The nanobody covered a largely hydrophobic surface on steroid Delta-isomerase from Sterolibacterium. A helix presenting alanines and a methionine ran through the middle of the site. On one side lay a loop carrying a histidine, and on the other a proline-rich loop and a cluster of nonpolar side chains, mostly from strands. All structures and binding changes described here were computed, and none was checked by experiment.

Target sequence: MPSSEEMKAAMRSYVERLNAADLEGVLALFTDDATVEDPVGAGVHSGAEAVRAFYAMAIASGARLSIVGPQRGSTSDAAAMALDVLVAPPGAPTMKVGVIETMRFNEAGKIVEMRAYWGPEDMAPAD

Starting nanobody: QVQLQESGGGLVQPGGSLRLSCAASGTIVRYGLFGWYRQAPGKERELVASIMMDLFISYAESVEGRFTISRDNVKNTLYLQMNSLKPEDTAMYYCRDFVHESWGQGTQVTVSS

Structure prediction before any mutation:
């Protein structure tokens, strides 16, 4: 099982790789059968193809992630962090989304599940 | 390989409505970033509407309130509902997949009496 610090380090790598537009590097953090739900309630991206499509879309939107406040590990296989995410879809001003993400990990320290908590009230123009 | 095929264009009178469709393959409409562009004769292509997830939808000022972008995830199809059409909306309309930087072939919309 990954330690709390190993889980936090994986989450920092996730942020760094996304900010670098490193799609293959981001996907390398996940298992092939992993799930992503972002936001929670909008449907689940299940498996490598769907997870790839989700992060390719995030990179194409110009996503920029900042960890805000503490990261939290656990006594088990899950960790959480709060993020500010800037996105700039074509034809729109840059939006800032306040997000809380949770991740679960397998014994090898790969992400098996990511859930992102945010709703319409958590979005605002960045300027 | 991404393929985008627009349809639904035609000749319509001012004040009328049309719905354009963009059938997609090699890309998943549910998971992508898509838009509609238009190009009038002698002008540059301009972005008309874009959609990413159901929460990030944008419109050009000239069409806001009259046009609606949407998608059907089961049919893997992007739509543009165009209401209250004006002669200045006459153009070739294209859908675009921003992730793969791919374009359709276009569908002509002509608004005239």
């Amino acid at each position: 099982m990954p330690s709390s610090e190993e889980m936090k380090a994986a989450m920092r790598s996730y942020v760094e790789r996304l900010n670098a537009a490193d799609l293959e590097g981001v996907l390398a953090l996940f298992t092939d059968d992993a799930t992503v739900e972002d936001p929670v309630g909008a449907g689940v991206h299940s498996g490598a193809e769907a997870v790839r499509a989700f992060y390719a879309m995030a990179i194409a939107s110009g996503a920029r992630l900042s960890i805000v406040g503490p990261q939290r590990g656990s006594t088990s296989d899950a960790a959480a962090m709060a993020l500010d995410v800037l996105v700039a879809p074509p034809g729109a001003p840059t939006m800032k989304v306040g997000v809380i993400e949770t991740m679960r990990f397998n014994e090898a320290g790969k992400i098996v599940e990511m859930r992102a908590y945010w709703g319409p009230e958590d979005m605002a123009p960045a300027d | 390989q991404v393929q985008l095929q627009e349809s639904g264009g035609g000749l319509v009178q001012p004040g009328g409505s049309l719905r354009l469709s963009c059938a997609a393959s090699g890309t998943i409409v549910r998971y992508g970033l898509f838009g509609w562009y238009r190009q009038a004769p002698g002008k540059e292509r301009e972005l008309v509407a874009s959609i990413m997830m159901d929460l990030f939808i944008s419109y050009a000022e000239s069409v806001e309130g009259r046009f609606t972008i949407s998608r059907d995830n089961v049919k893997n199809t992007l739509y543009l509902q165009m209401n209250s059409l004006k002669p200045e909306d006459t153009a070739m309309y294209y859908c675009r997949d921003f992730v793969h930087e791919s374009w359709g072939q276009g569908t002509q919309v002509t608004v005239s009496s």

Residues are numbered sequentially along each chain, not by an antibody scheme. In the starting model, the binder's CDR1 and CDR3 loops met the helix, CDR2 reached the nonpolar cluster, and all three touched the proline-rich loop. Each mutant was made from, and compared with, the current lead, meaning the best design up to that point.

Against the starting design, the Y31S mutant won on predicted affinity. In CDR1, Tyr31 had rested against the target's His45, Ala50 and Ala53. The smaller serine stayed against Ala53 and formed a hydrogen bond to His45, while the binder's neighboring Arg30 gained hydrogen bonds to that histidine and to the backbone of target Gly43. Removing the ring may have let the two loops settle closer together. This mutant became the current lead.

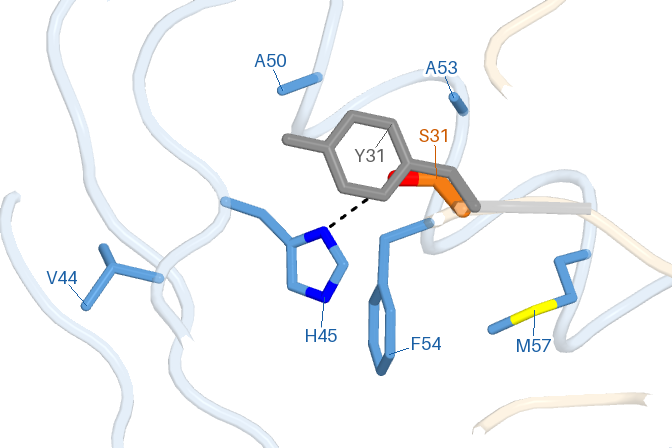
Y31S, with the old side chain in gray, the new one in orange, and target residues including His45, Ala50 and Ala53 in blue. Each close-up shows one of several predicted models, with close polar atoms joined by dashes; the discussion ignores those that don't recur across predictions.

G32L, in the binder's CDR1, was predicted to weaken binding greatly. Gly32 had only grazed Met57 on the target helix. With leucine there, the binder shifted, the new side chain brushed target Met95 and Met123, and binder Arg30 lost its hydrogen bonds to the target backbone. The original pose probably had no room for leucine.

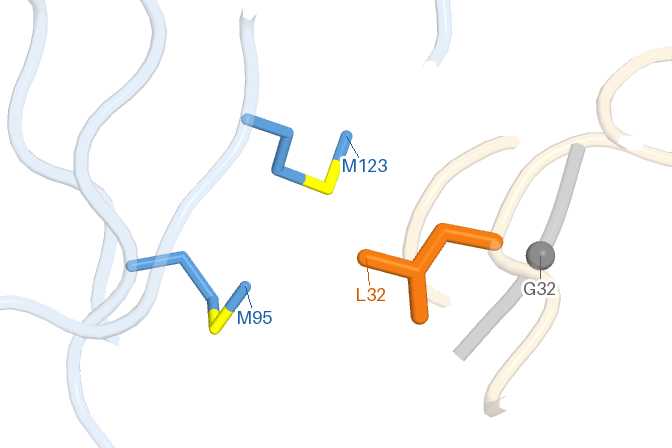
G32L near target Met95 and Met123, with the old binder laid onto the new pose.

The expected effect of F56L on affinity was strongly detrimental. Phe56, in CDR2, had nestled among the target's Val87, Pro89, Met95, Val97, Trp118 and Met123. Leucine reached only Trp118 and Met123, and new contacts elsewhere with the proline-rich loop did not compensate. Although also hydrophobic, leucine apparently could not span this cluster as the broad ring had.

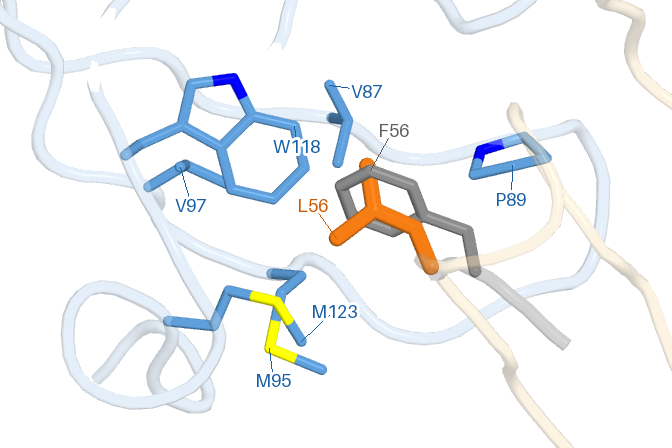
F56L among target Val87, Pro89, Met95, Val97, Trp118 and Met123.

The binder was altered by R30Y+M53A, and its modelled grip loosened sharply. Tyr30 gave up arginine's hydrogen bonds to the target's Ala42, Gly43 and His45, and binder Ser31 lost its bond to His45 too. In CDR2, shortening Met53 to alanine kept the contact with target Met57 but lost Trp118. Either substitution could have been costly.

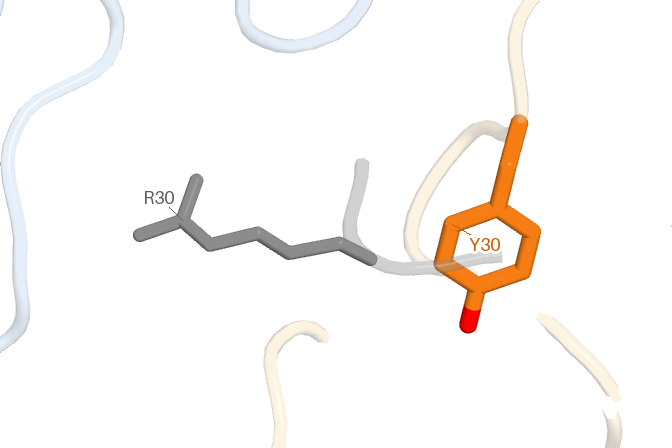
R30Y, with the old binder laid onto the new pose and no target residue close enough to draw.

The predicted effect of M53W+V99Y on binding was highly unfavorable. The binder's Met53 had touched target Met57 and Trp118, while Val99 in CDR3 had touched target Ala56 and Met57. Both substitutions added bulk around the same methionine, so crowding is plausible, but the mutant could not be placed reliably enough to tell.

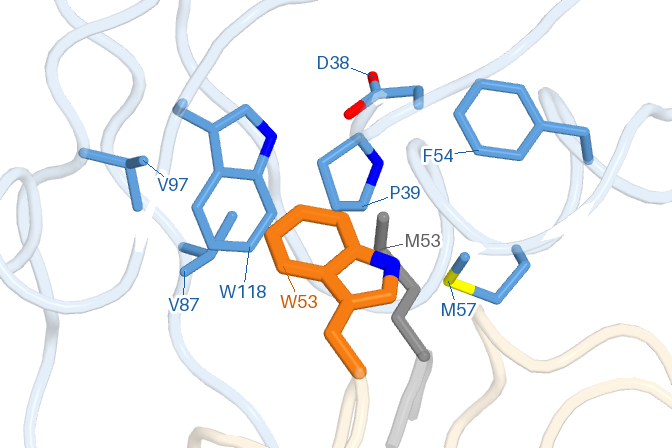
M53W with target residues including Phe54, Met57 and Trp118.

Much weaker binding was computed for G32S+V99Y. The binder's Gly32 and Val99 had both faced target Met57, and enlarging them left the binding arrangement uncertain. V99Y had now appeared in two poor mutants, though never alone, so its own share was unknown.

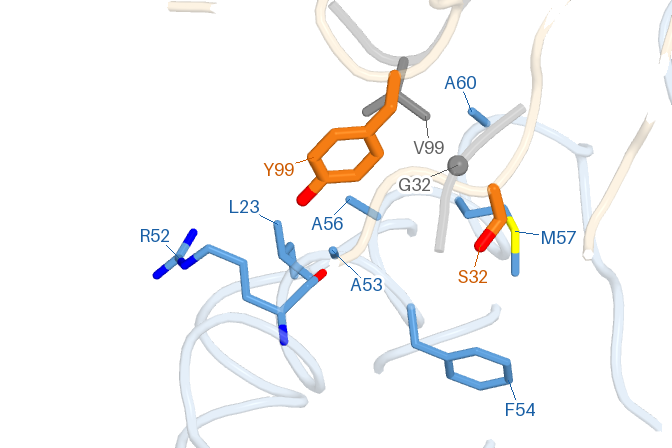
G32S+V99Y laid onto the earlier pose, near target Ala53, Ala56, Met57 and Ala60.

Against the current lead, R30K+G32F lost heavily on predicted affinity. Lysine kept the charge of the binder's Arg30 but had fewer hydrogen-bond donors to offer the histidine loop, and phenylalanine put a ring where glycine had skimmed the helix. No dependable model of the complex emerged to separate these possible costs.

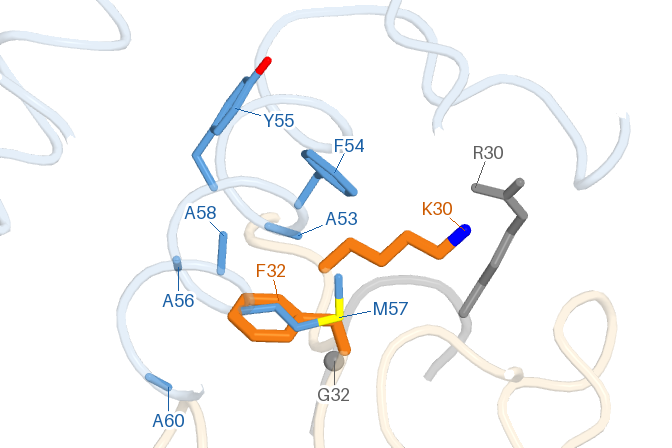
R30K+G32F laid onto the earlier pose, near target Ala53, Phe54 and Met57.

With M52L+F56L in CDR2, the binder's predicted hold became far looser. Leu52 preserved methionine's contacts with target Met57 and Ser61, but Leu56 touched only Met95 in the target's nonpolar cluster. Binder Arg30 also lost its hydrogen bonds to the target backbone. The poorly filled cluster echoed F56L alone.

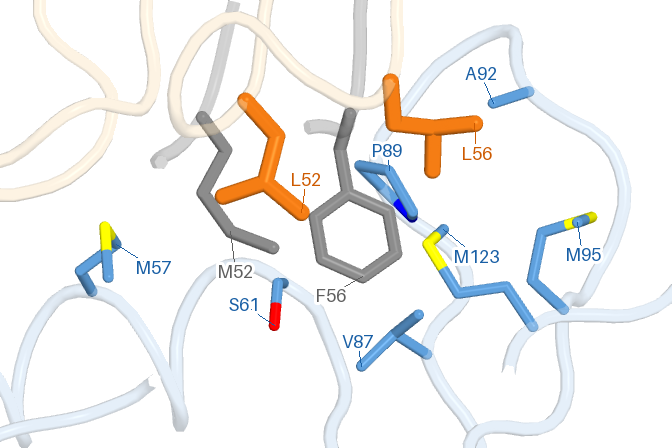
M52L+F56L with target residues including Met57, Ser61 and Met95.

The computed effect of L33V on binding was severely detrimental. Leu33 in CDR1 had bridged two parts of the target, touching Ala60 and Ser61 on the helix and Pro90 on the loop. Valine, one carbon shorter, kept only Pro90, which suggests that reach mattered here.

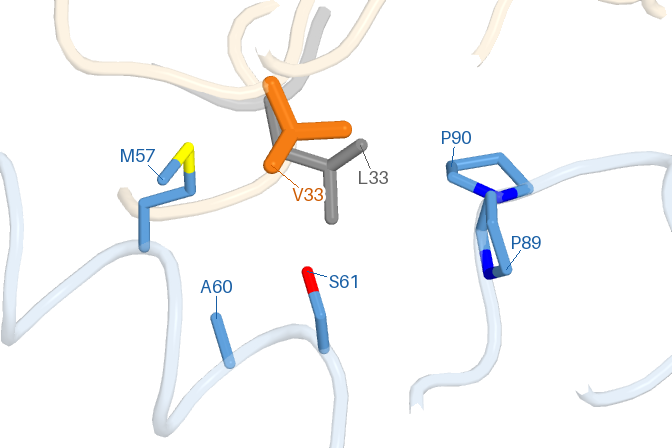
L33V beside target Ala60, Ser61 and Pro90.

For L33R, the calculation gave far weaker binding. Arginine offered length, but brought a charge into the mostly nonpolar space between target Ala60 and Pro90. Burying that charge would probably be costly, although the mutant's position was too uncertain to reveal its contacts.

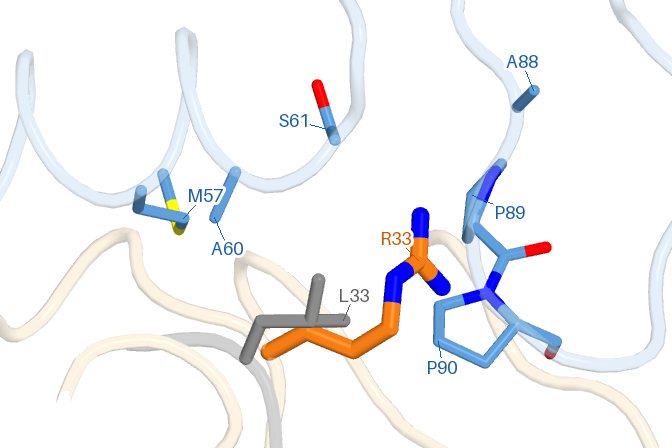
L33R laid onto the earlier pose, near target Ala60, Ser61 and Pro90.

The modelled effect of S50L+M53W on binding was very unfavorable. Ser50 in CDR2 had formed a hydrogen bond to the backbone of target Pro90. Leucine, lacking a hydroxyl, leaned on Pro89 instead, and the binder's Leu33 and framework Leu47 both came away from Pro90. Binder Trp53 kept methionine's partners and added target Phe54. The disruption around Pro90 seems the likelier cause, but neither substitution was tried alone.

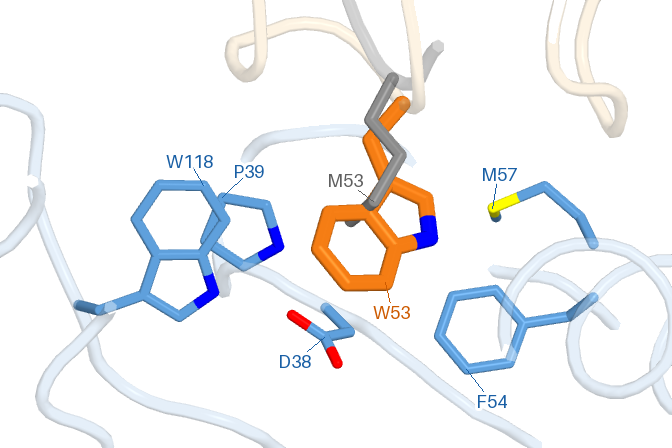
M53W with target Asp38, Pro39, Phe54, Met57 and Trp118.

Weaker binding was computed for F56L+F98E. The binder's Leu56 again covered only part of the cluster, this time target Met95 and Met123, while Glu98 in CDR3 kept phenylalanine's contact with target Pro90. The loss was milder than with F56L alone. Binder Met53 and Val99 gained helix contacts, but these do not clearly explain the difference.

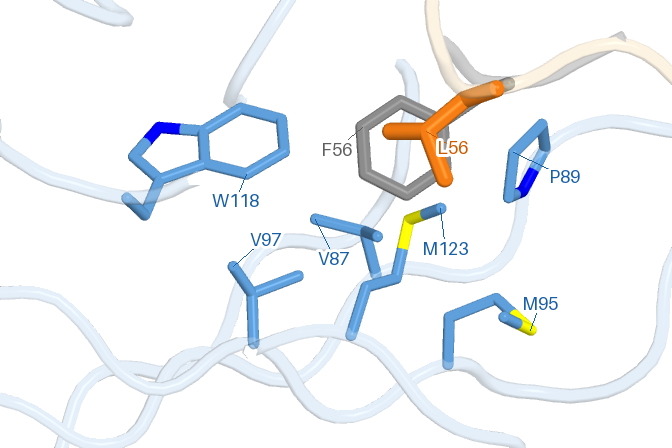
F56L with target residues including Met95, Trp118 and Met123.

Compared with the current lead, R30W lost on expected affinity. Tryptophan found no lasting contact to replace arginine's hydrogen bonds, and the binder's Ser31 let go of target His45 and Ala53. The large indole seemed unable to settle against this loop.

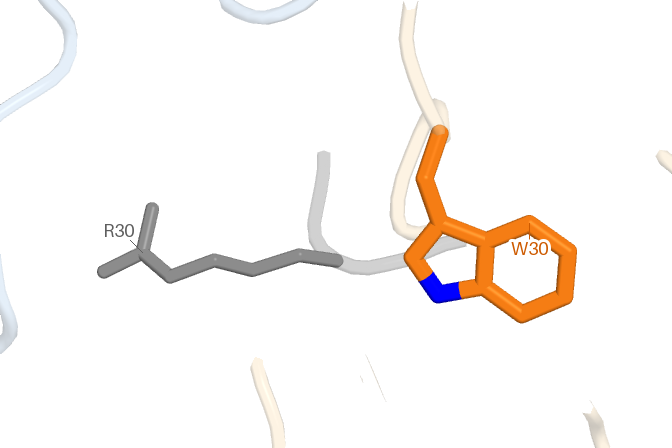
R30W, with the old binder laid onto the new pose and no target residue near enough to show.

G32A, in the binder's CDR1, greatly weakened predicted binding. Alanine skimmed target Met57 just as glycine had, and binder Arg30 even gained a hydrogen bond to the backbone of target Val44, so the contacts do not explain the result. Glycine may allow a backbone shape that other residues resist, which would fit every substitution tried here.

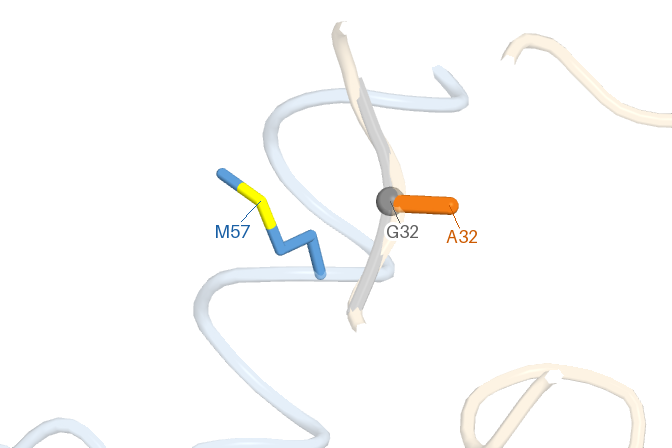
G32A beside target Met57.

The expected effect of L33V+L55V on affinity was detrimental. The binder's Val33 touched target Met57 and Pro90 but missed Ala60 and Ser61. In CDR2, Val55 kept target Trp118 but lost Pro39. Both shorter side chains thus gave up contacts, though it is unclear why the pair fared less badly than L33V alone.

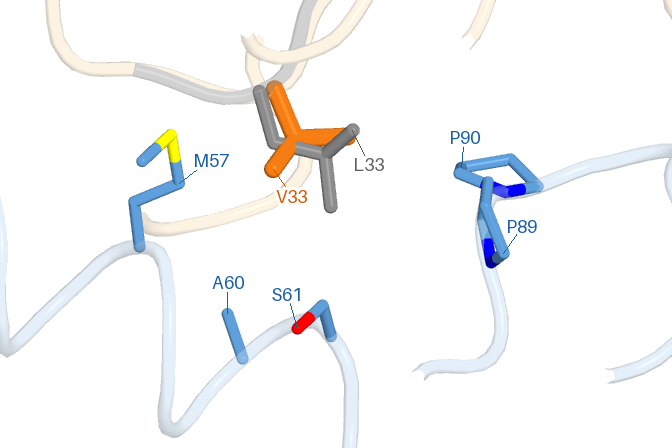
L33V with target Met57, Ala60, Ser61, Pro89 and Pro90.

Changing the binder by M52L loosened its modelled grip. Leucine kept the contact with target Met57 but exchanged Ser61 for Pro89. Methionine's flexible, unbranched chain may fit better beside the helix, although so modest a change in contacts offers no firm explanation.

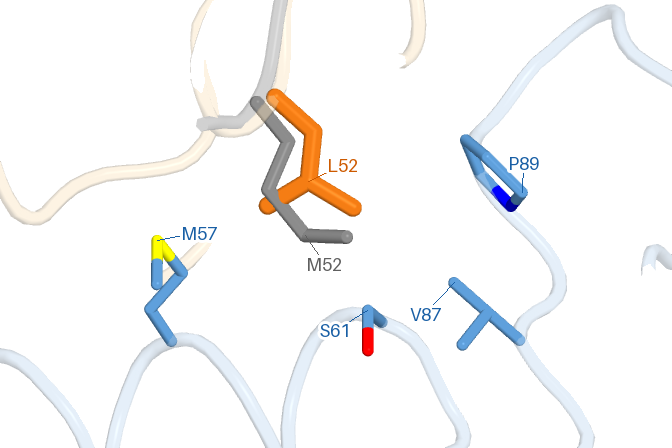
M52L among target Met57, Ser61, Val87 and Pro89.

The predicted effect of R30F+S31A on binding was favorable. The binder's Phe30 lay along target Ala42, Gly43, Val44 and His45, where arginine had made hydrogen bonds. Binder Ala31 gave up serine's bond to His45, kept target Ala53 and added Phe54. Close nonpolar packing may have outweighed hydrogen bonds that had to compete with water. Tyrosine and tryptophan had not settled at position 30 when serine was next door, so an aromatic ring was not sufficient, and the credit belongs to the pair. This mutant became the current lead.

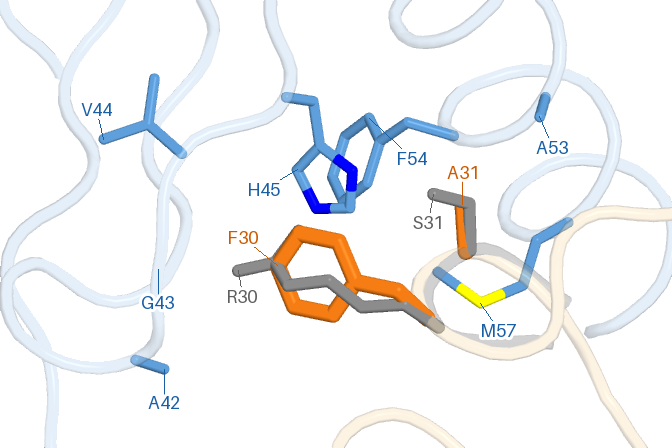
R30F+S31A with target Ala42, Gly43, Val44, His45, Ala53 and Phe54.

Far weaker binding was computed for S58R+F98L. Both binder positions had met the proline-rich loop, Ser58 at target Ala92 and Phe98 at target Pro90. A long, charged side chain and the loss of a ring might each have disturbed that fit, but no trustworthy placement was found to show how.

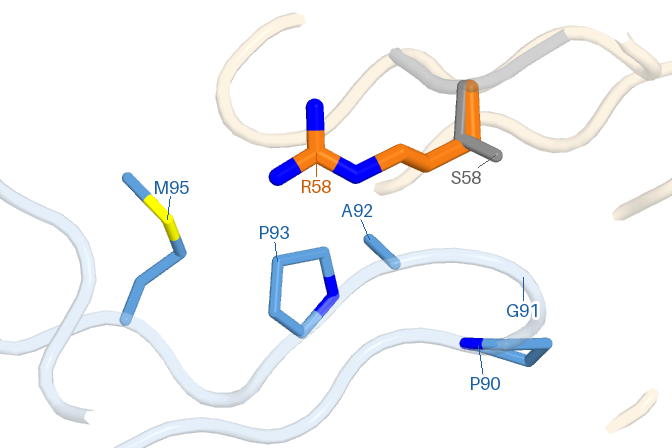
S58R laid onto the earlier pose, near target Pro90, Gly91 and Ala92.

Against the current lead, L33P lost by a wide margin on predicted affinity. The binder's Leu33 had still linked target Ala60 and Pro90. Proline has less reach and constrains the backbone, and either could have hurt, though the mutant's contacts remained unresolved.

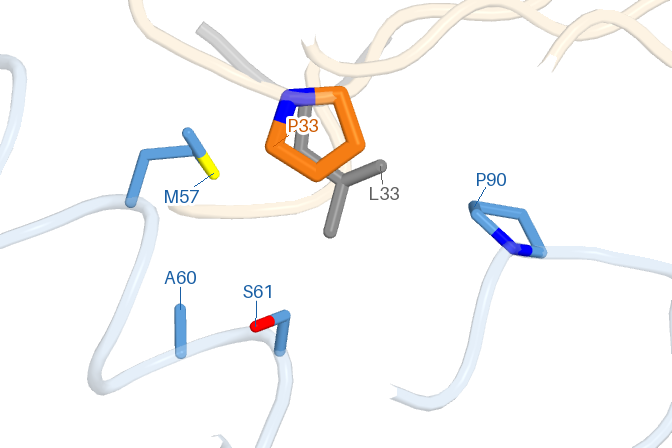
L33P with target Met57, Ala60, Ser61 and Pro90.

The best design overall came from Y31S followed by R30F+S31A. It differed from the start by R30F+Y31A, had a confidently modelled interface and was predicted to bind far better.

Final nanobody: QVQLQESGGGLVQPGGSLRLSCAASGTIVFAGLFGWYRQAPGKERELVASIMMDLFISYAESVEGRFTISRDNVKNTLYLQMNSLKPEDTAMYYCRDFVHESWGQGTQVTVSS

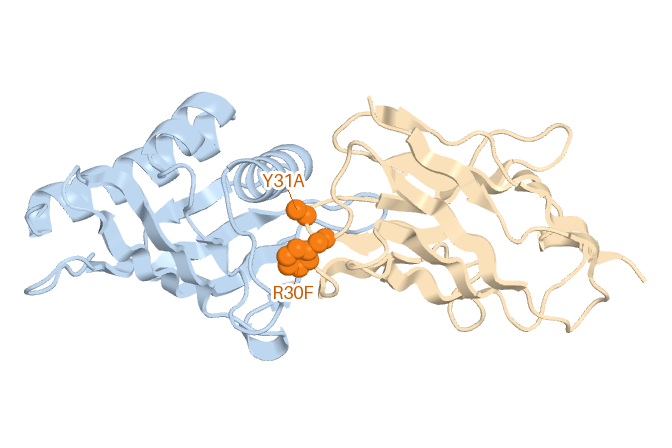
The final complex, with the target in pale blue, the binder in pale orange and the changed side chains, Phe30 and Ala31, as orange spheres.

Against this target, the predictions favored closely fitted, mostly nonpolar side chains. At the histidine loop and nearby helix, they preferred the binder's Phe30 paired with a small Ala31. Along the helix, they favored keeping binder Gly32, where even alanine was costly, with Leu33 to bridge to target Pro90 and a flexible methionine at position 52. The nonpolar cluster was best filled by the ring of binder Phe56.

Around these, the binder's Met53, Leu55 and Val99 supplied hydrophobic contacts, while Leu47, Ser58, Phe98 and the hydrogen-bonding Ser50 held the proline-rich loop, although none was tested individually. The predictions argued against shortening positions 33 or 56, putting arginine or proline at 33 and placing tryptophan at 30. More tentatively, they also disfavored adding bulk around the target's Met57 or disturbing the contacts with its Pro90.